Sequence changes in a minibinder against a Scopulibacillus iron-sulfur cluster biosynthesis family protein

The target is an iron-sulfur cluster biosynthesis family protein from Scopulibacillus.

Target sequence: MDIKFTNKAKEIIKGKLKENTASGFLKLIYDTVGCGCVNDGVIHLAYVSEIEPDDIRVDTNEWPVYIQAQFEIYYNEEMTIDYLDKYQCFQLKSPNQIMNPRMKWVKS

Starting binder sequence: SRLQRMLNAILKTYLDVAENYKGAKNGGKKKAPISYAELEKMADDDDEDDDDAKLSPHARNLKAKYKKGKRKYKELKAAAAQ

The predicted pose of the binder on its target:
């Protein structure tokens, strides 16, 4: 699995990390609460104080990103985390699809 | 147990991608239902891959996730049995 940040995404995340004084981790969270179906879950980019023992660490071109092992199946082998100024949100994409066109930043 | 909790979670995601792949492979826009008994049989079969040229881009993406789910489920099932 390969994850990369765009330069714009790096810039925005650096700003958000300056707003947080606690150490933490970047994690992609697959959230099913709002849809009632596992396949219809929404991916969030989160800054969390703790990771779970089964979380998968993915090295990137900047910060490590963690993912939930049970939801690894829903991610593609190549992904890019971008930030789109016109929507003021992140985007998760792969070479053949946009996985989440408006990915929220959340604090755990 | 933590291993059993993980196995249950992976089983749910494996079922979900299998149903979506079966529906998409048949040209449908909805999942095709699969029982857990059918899913277990599919996990034990070493099925030949369908011809990718006959699959839409969406169906090919689901095929890749289905194969990953099958592999992960089998790995965890074997670990839980030992």
């Amino acid at each position: 699995m390969d994850i990369k940040f765009t330069n714009k995404a790096k810039e925005i995340i650096k700003g958000k990390l300056k707003e947080n004084t606690a150490s933490g981790f970047l994690k992609l969270i697959y959230d099913t609460v709002g849809c009632g179906c596992v396949n219809d879950g929404v991916i969030h980019l989160a800054y969390v104080s703790e990771i779970e023992p089964d979380d998968i660490r993915v090295d990137t071109n900047e910060w490590p990103v963690y993912i939930q092992a049970q939801f690894e199946i829903y991610y593609n082998e190549e992904m890019t985390i971008d930030y789109l100024d016109k929507y003021q949100c992140f985007q998760l994409k792969s070479p053949n699809q946009i996985m989440n066109p408006r990915m929220k930043w959340v604090k755990s | 147990s933590r291993l059993q909790r993980m196995l249950n979670a992976i089983l749910k995601t494996y079922l979900d991608v299998a149903e979506n792949y079966k529906g998409a492979k048949n040209g449908g826009k909805k999942k095709a239902p699969i029982s857990y008994a059918e899913l277990e049989k599919m996990a034990d079969d070493d099925d030949e891959d369908d011809d990718d040229a006959k699959l839409s881009p969406h169906a090919r993406n689901l095929k890749a996730k289905y194969k990953k789910g099958k592999r992960k489920y089998k790995e965890l099932k074997a670990a839980a049995a030992q």

All structures and binding effects described here, however plausible, are computed predictions rather than measurements.

1. The first candidate makes the changes V17T and N61Y in the starting binder, the initial parent sequence. Val17, in helix 1, rests against target Ile73 and Tyr74, and Asn61, in helix 3, hydrogen-bonds to target Gln97. The candidate is inferior by the score and is dropped. No reliable binding mode is predicted. A hydroxyl beside nonpolar side chains or a bulky ring at position 61 could be responsible.

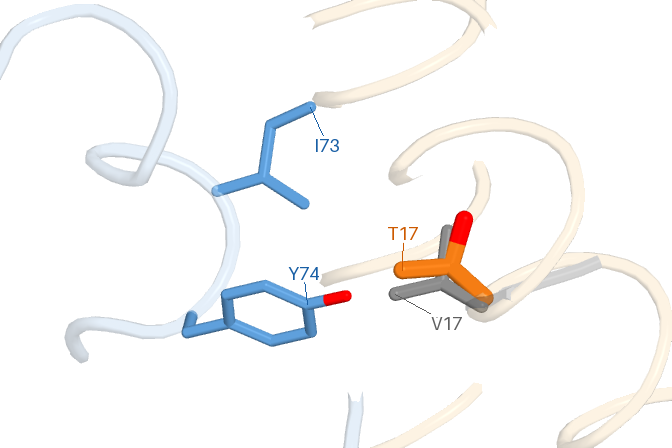
V17T is overlaid on the parent's pose, with the old side chain gray, the new one orange and target Ile73 and Tyr74 blue. In every panel, a dashed line is a polar contact in that particular model; the text follows the consensus of the predictions, so the two can differ.

2. T13P and G23A both fall in helix 1, where Thr13 lies against target Phe71, Ile73 and Tyr74 and Gly23 makes no lasting contact. Superior by the score, this candidate becomes the parent sequence. Pro13 meets the same three residues and Ala23 stays off the target, while binder Ile10 loses contact with target Gln70. Although proline usually strains a helix, its compact nonpolar ring may suit this hydrophobic patch. Alanine could also help by steadying the helix.

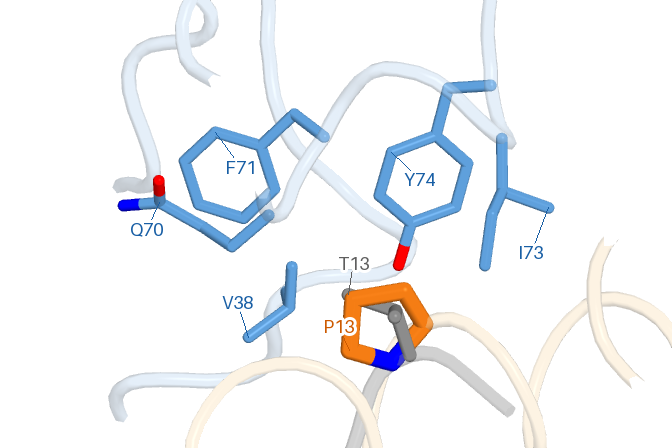
T13P is shown with target Gln70, Phe71, Ile73 and Tyr74.

3. E19Q removes the charge from Glu19, a helix 1 residue with no persistent target partner. By the score, the candidate is far inferior to the parent sequence, and it cannot be placed on the target with confidence. The contacts do not explain the loss, although an effect on helix stability or overall charge is conceivable.

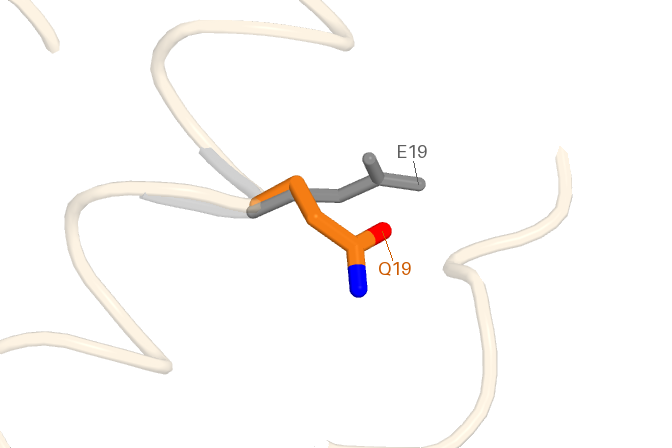
E19Q is overlaid on the parent's pose, with no target residue near enough to draw.

4. L11K puts a charged side chain in place of Leu11, which sits in helix 1 without steadily touching the target. The candidate is far superior by the score and is adopted as the parent sequence. Lys11 makes no regular contact either, so the benefit appears indirect. Lysine may be better suited than leucine to a position that could face solvent.

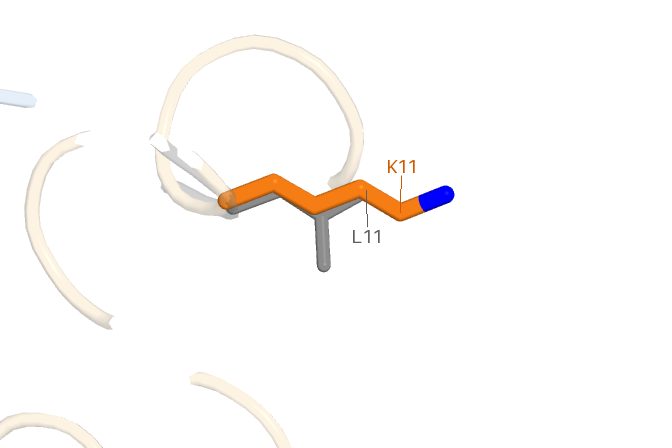
L11K is shown with no target residue within drawing range.

5. R2A shortens Arg2, near the start of helix 1, which forms a salt bridge with target Asp54. Candidate and parent sequence are about equivalent by the score, and Arg2 is retained. Ala2 has no stable target contact. The bridge therefore seems to contribute little, as is common for ion pairs exposed to water.

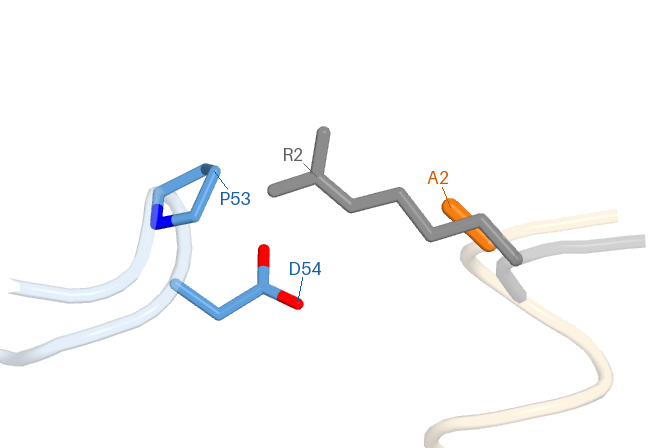
R2A is shown beside target Pro53 and Asp54.

6. K68R alters Lys68 in helix 3, which lies along target Glu72 and Ile73 and forms salt bridges with Glu72 and Glu77. The result is inferior by the score. Arg68 keeps the Glu77 bridge and hydrogen-bonds to the target backbone at Ile73 and Tyr75, but no longer pairs with Glu72. Binder Ile10 gains contact with target Ile73, while binder Lys65 loses its packing against target Asn76. The broader guanidinium group probably fits between the two acids less well than lysine's amine.

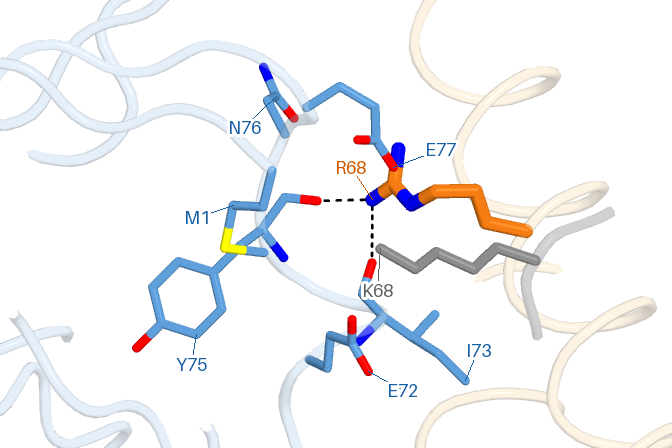
K68R is shown among target Glu72, Ile73, Tyr75, Asn76 and Glu77.

7. M6Q is combined with K65A. Met6, in helix 1, contacts target Asp54 and Ala69. Lys65, in helix 3, lies against target Tyr74 and Asn76, hydrogen-bonding to Asn76 and to the Tyr74 backbone. This candidate is far inferior by the score and yields no dependable complex. Alanine cannot supply the lysine's hydrogen bonds, and glutamine is more polar than methionine, so either change could account for the loss.

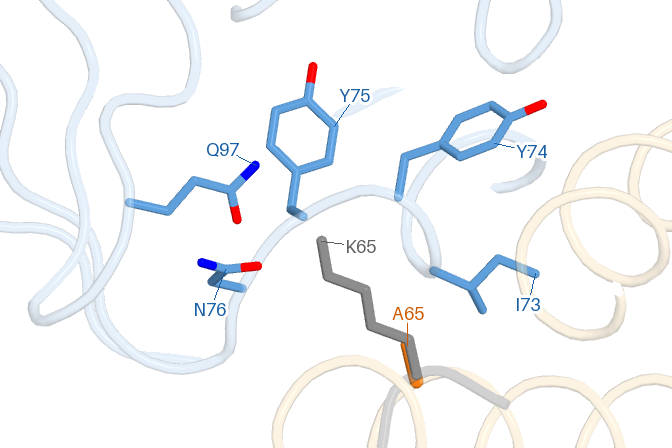
K65A is overlaid on the parent's pose near target Tyr74, Tyr75 and Asn76.

8. K12R and K65R exchange two lysines for arginine. Lys12, in helix 1, only grazes target Tyr74, whereas Lys65 packs and bonds with Tyr74 and Asn76. By the score, the pair is far inferior. Arg12 brushes target Val38, Asn39 and Tyr74, Arg65 keeps only the Asn76 hydrogen bond, and binder Met6 loses target Ala69. The missing interactions between position 65 and Tyr74 suggest that positive charge alone is insufficient there, although Arg12 may contribute.

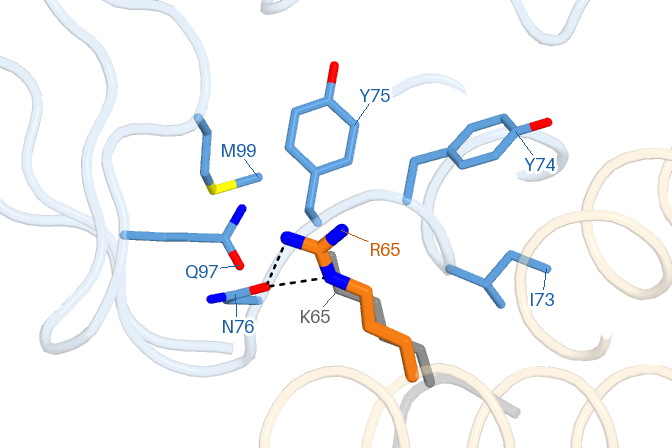
K65R is shown with target Tyr74, Asn76, Gln97 and Met99.

9. N61Q and G69F enlarge two residues of helix 3. In the current parent sequence, Asn61 hydrogen-bonds to target Asn76 and Gly69 just reaches target Ile73. The candidate is far inferior by the score, and its placement is uncertain. A phenyl ring may crowd Ile73, or the longer glutamine may put its amide out of position.

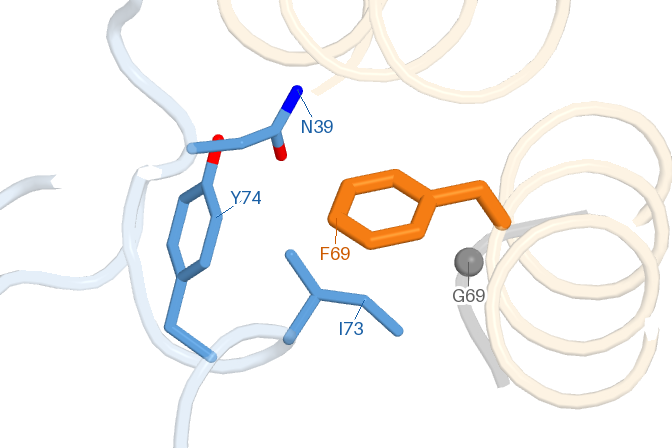
G69F is shown with target Asn39, Ile73 and Tyr74.

10. This candidate carries D16V and H58D. Asp16, in helix 1, both touches and hydrogen-bonds to target Tyr74, while His58, in helix 3, has no consistent partner. It is far inferior by the score, and no trustworthy pose emerges. Valine's side chain cannot accept a hydrogen bond from the tyrosine, which is a plausible cause, though the new charge at position 58 cannot be excluded.

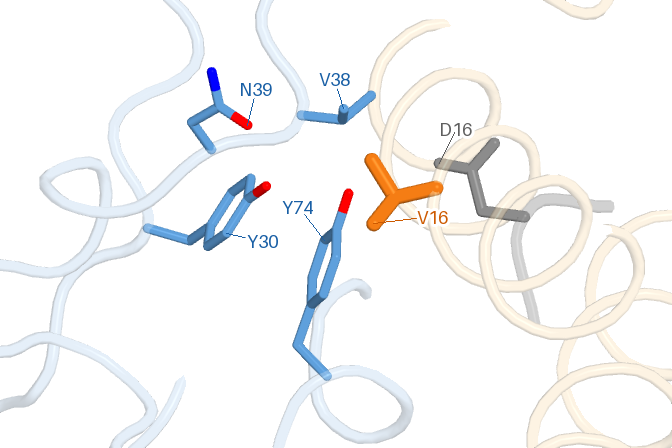
D16V is shown near target Tyr30, Val38, Asn39 and Tyr74.

11. Y14W and G69M replace Tyr14 in helix 1 and Gly69 in helix 3, each in marginal contact with target Ile73. The combination is far inferior by the score, with no well-defined binding mode. Both changes add volume near the same target residue and may keep the two helices from settling around it.

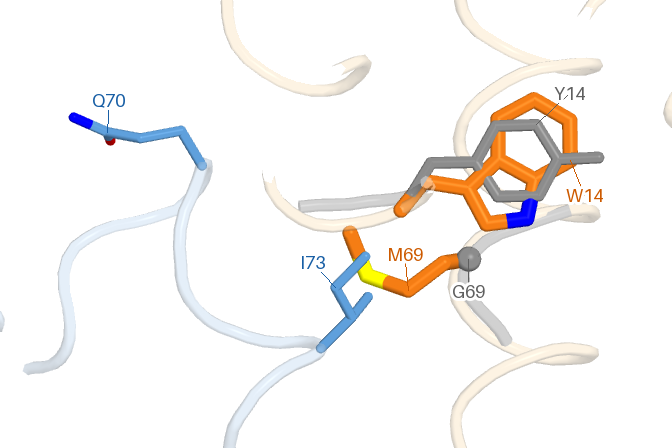
G69M and Y14W are overlaid on the parent's pose beside target Gln70 and Ile73.

12. Y14R is paired with N20L in helix 1. Tyr14 lightly contacts target Ile73, and Asn20 hydrogen-bonds to Asn39 in a target loop. By the score, this candidate is far inferior to the parent sequence, and the prediction settles on no clear complex. Leucine lacks the amide needed for that bond, and arginine may bring charge too close to a nonpolar surface.

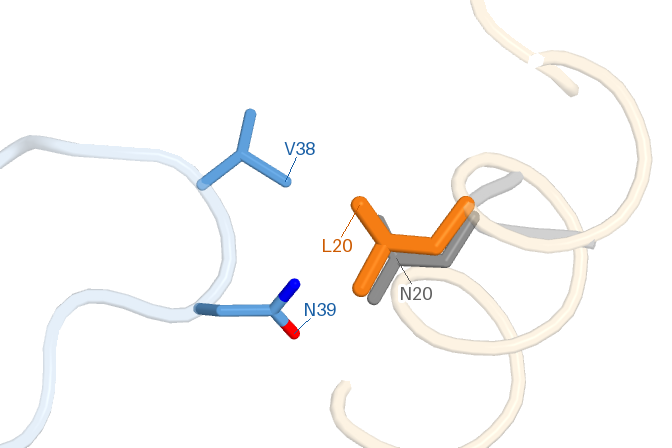
N20L is overlaid on the parent's pose next to target Val38 and Asn39.

13. Y14Q and K65W change the tyrosine that skirts target Ile73 and the lysine that bonds to target Tyr74 and Asn76. The candidate is inferior by the score, and the binder adopts a different pose. Gln14 hydrogen-bonds with target Tyr74, including through backbone, while Trp65 nestles among target Tyr30, Ile43, Tyr74 and Tyr75 and bonds to the Met99 backbone. These new contacts apparently do not compensate for losing the original arrangement.

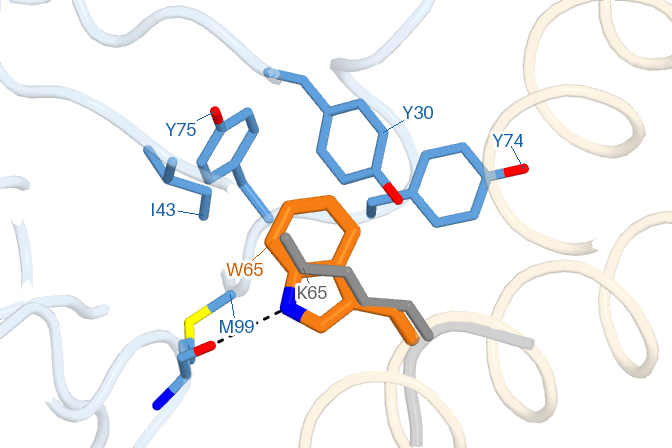
K65W is shown with target Tyr30, Ile43, Tyr74, Tyr75 and Met99, with the parent overlaid on the new pose.

14. I10Y and D16P affect helix 1, where Ile10 makes glancing contact with target Gln70 and Ile73 and Asp16 bonds to target Tyr74. Far inferior by the score, the candidate has no reliable placement. Proline removes the carboxylate and could distort a helix that already contains Pro13. The larger tyrosine at position 10 may also be hard to accommodate.

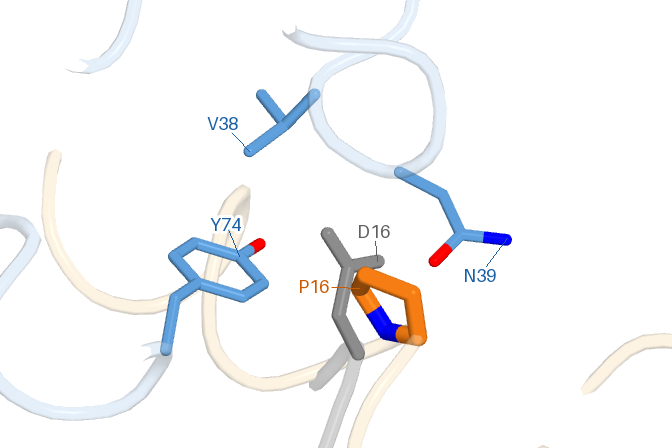
D16P is shown with target Val38, Asn39 and Tyr74.

15. V17A is combined with P33K. Val17 rests on target Ile73 and Tyr74, and Pro33 lies in a binder loop without lasting target contact. The candidate is superior by the score and becomes the parent sequence. Ala17 only grazes Ile73, and Lys33 stays free. Binder Ile10 regains target Gln70, but binder Pro13, Lys65 and Lys68 lose packing against target Phe71, Tyr74 and Ile73, respectively. These contacts do not explain the gain, which might reflect alanine's helix preference or the altered loop.

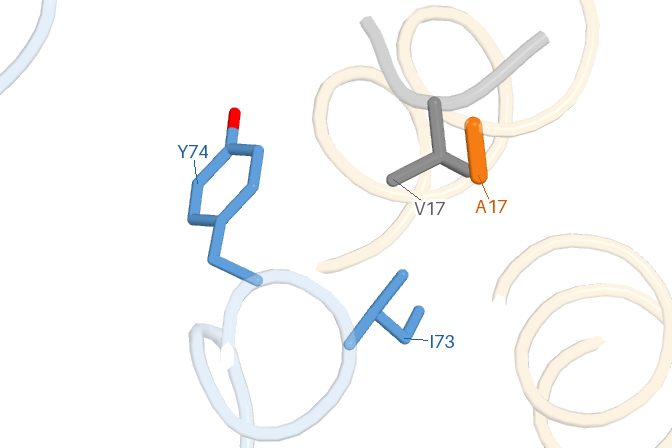
V17A is shown beside target Ile73 and Tyr74.

16. K65Q and K72E replace two lysines in helix 3. Lys65 hydrogen-bonds to target Asn76 and the Tyr74 backbone, and binder Lys72 lies against target Glu72 in a salt bridge. By the score, the result is far inferior, and no convincing complex is predicted. Reversing the charge probably repels target Glu72, while glutamine may fail to reproduce the bonds of Lys65.

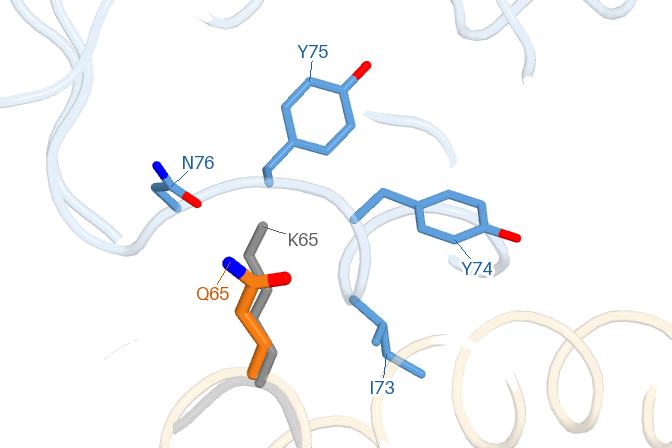
K65Q is overlaid on the parent's pose near target Ile73, Tyr74, Tyr75 and Asn76.

17. P13E accompanies K65A. Pro13 sits against target Ile73 and Tyr74, and Lys65 bonds to target Tyr74 and Asn76. This candidate is far inferior by the score, and its binding mode is unresolved. Burying a carboxylate on the hydrophobic patch is likely to be costly, but the loss of Lys65, shared with candidate 7, might be sufficient alone.

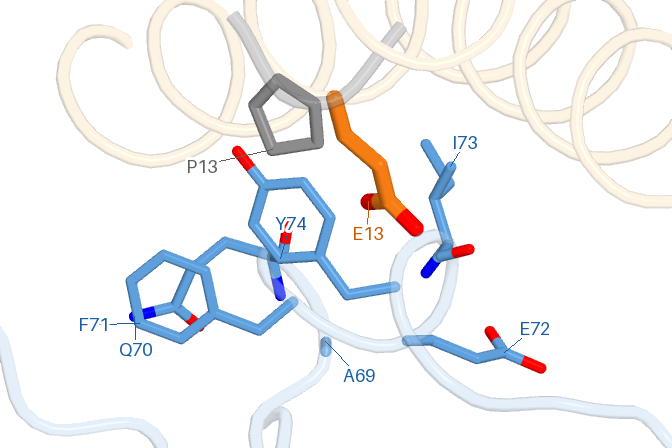
P13E is overlaid on the parent's pose with target Gln70, Phe71, Ile73 and Tyr74.

18. N61D and A64K introduce opposite charges in helix 3. Asn61 hydrogen-bonds to target Asn76, and Ala64 has no regular target contact. Superior by the score, the candidate is taken forward as the parent sequence. Asp61 bonds to target Asn96 instead, binder Pro57 comes to rest on Asn96, and binder Lys65 recovers its packing on target Tyr74. Lys64 stays off the target but might stabilize the helix by pairing with Asp61 one turn away, so neither change can be credited alone.

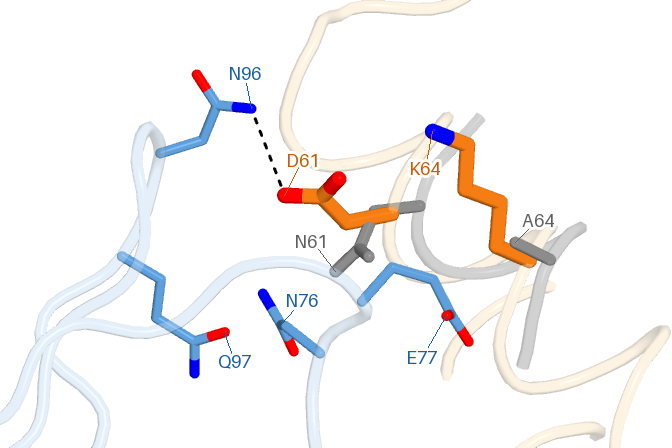
N61D and A64K are shown with target Asn76, Glu77, Asn96 and Gln97.

19. P13F is paired with K64M. In this parent sequence, Pro13 contacts target Phe71, Ile73 and Tyr74, while Lys64 has no steady target partner. The candidate is far inferior by the score and cannot be positioned reliably. Phenylalanine, though nonpolar, may be too large for the site, and methionine would remove any charge pairing with binder Asp61.

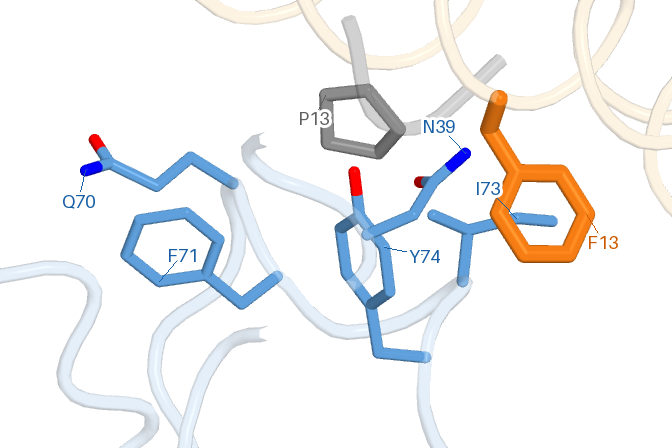
P13F is shown among target Asn39, Gln70, Phe71, Ile73 and Tyr74.

Candidate 18 is the best design overall, carrying L11K, T13P, V17A, G23A, P33K, N61D and A64K. It is far superior to the starting binder by the score, and its interface is predicted with confidence.

Final binder sequence: SRLQRMLNAIKKPYLDAAENYKAAKNGGKKKAKISYAELEKMADDDDEDDDDAKLSPHARDLKKKYKKGKRKYKELKAAAAQ

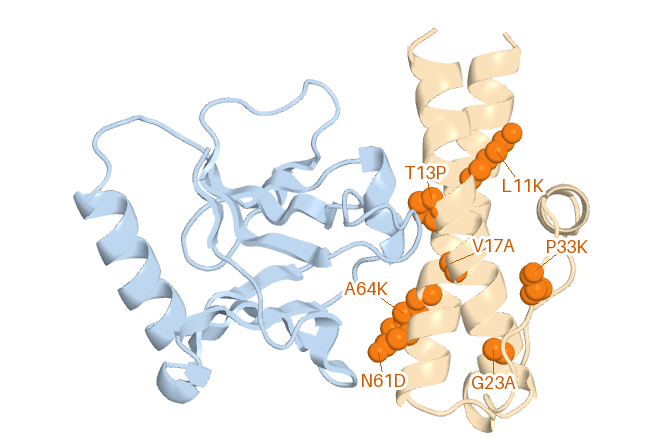
The final complex is shown with the target pale blue, the binder pale orange and the side chains that differ from the start as orange spheres.

The predictions favor a binder whose helices 1 and 3 engage the target's short helix from Ala69 to Tyr74 and the loop after it. On helix 1, Met6, Ala9 and Ile10 supply nonpolar packing around target Gln70. Position 13 appears to need a compact, uncharged residue such as proline against target Phe71, Ile73 and Tyr74, and position 16 a hydrogen-bond acceptor such as aspartate for Tyr74. Alanine suffices at position 17, and the Arg2 salt bridge seems dispensable.

On helix 3, the predictions favor polar side chains of particular shape: Lys65 for target Asn76 and the Tyr74 backbone, Lys68 for target Glu72 and Glu77, and Lys72 for target Glu72. Arginine is an inferior substitute at position 68. Every candidate lacking Lys65 is also inferior, although each carries a second change. Asp61, introduced together with Lys64, reaches target Asn96.

The predictions disfavor added bulk at binder positions 10, 13, 61 and 69, acidic residues at 13 and 72, and replacement of Tyr14 or Asp16, all inferred from paired changes. They also favor lysine over leucine at position 11 and glutamate over glutamine at position 19, both by large margins, so residues without steady target contact deserve as much care as those at the interface.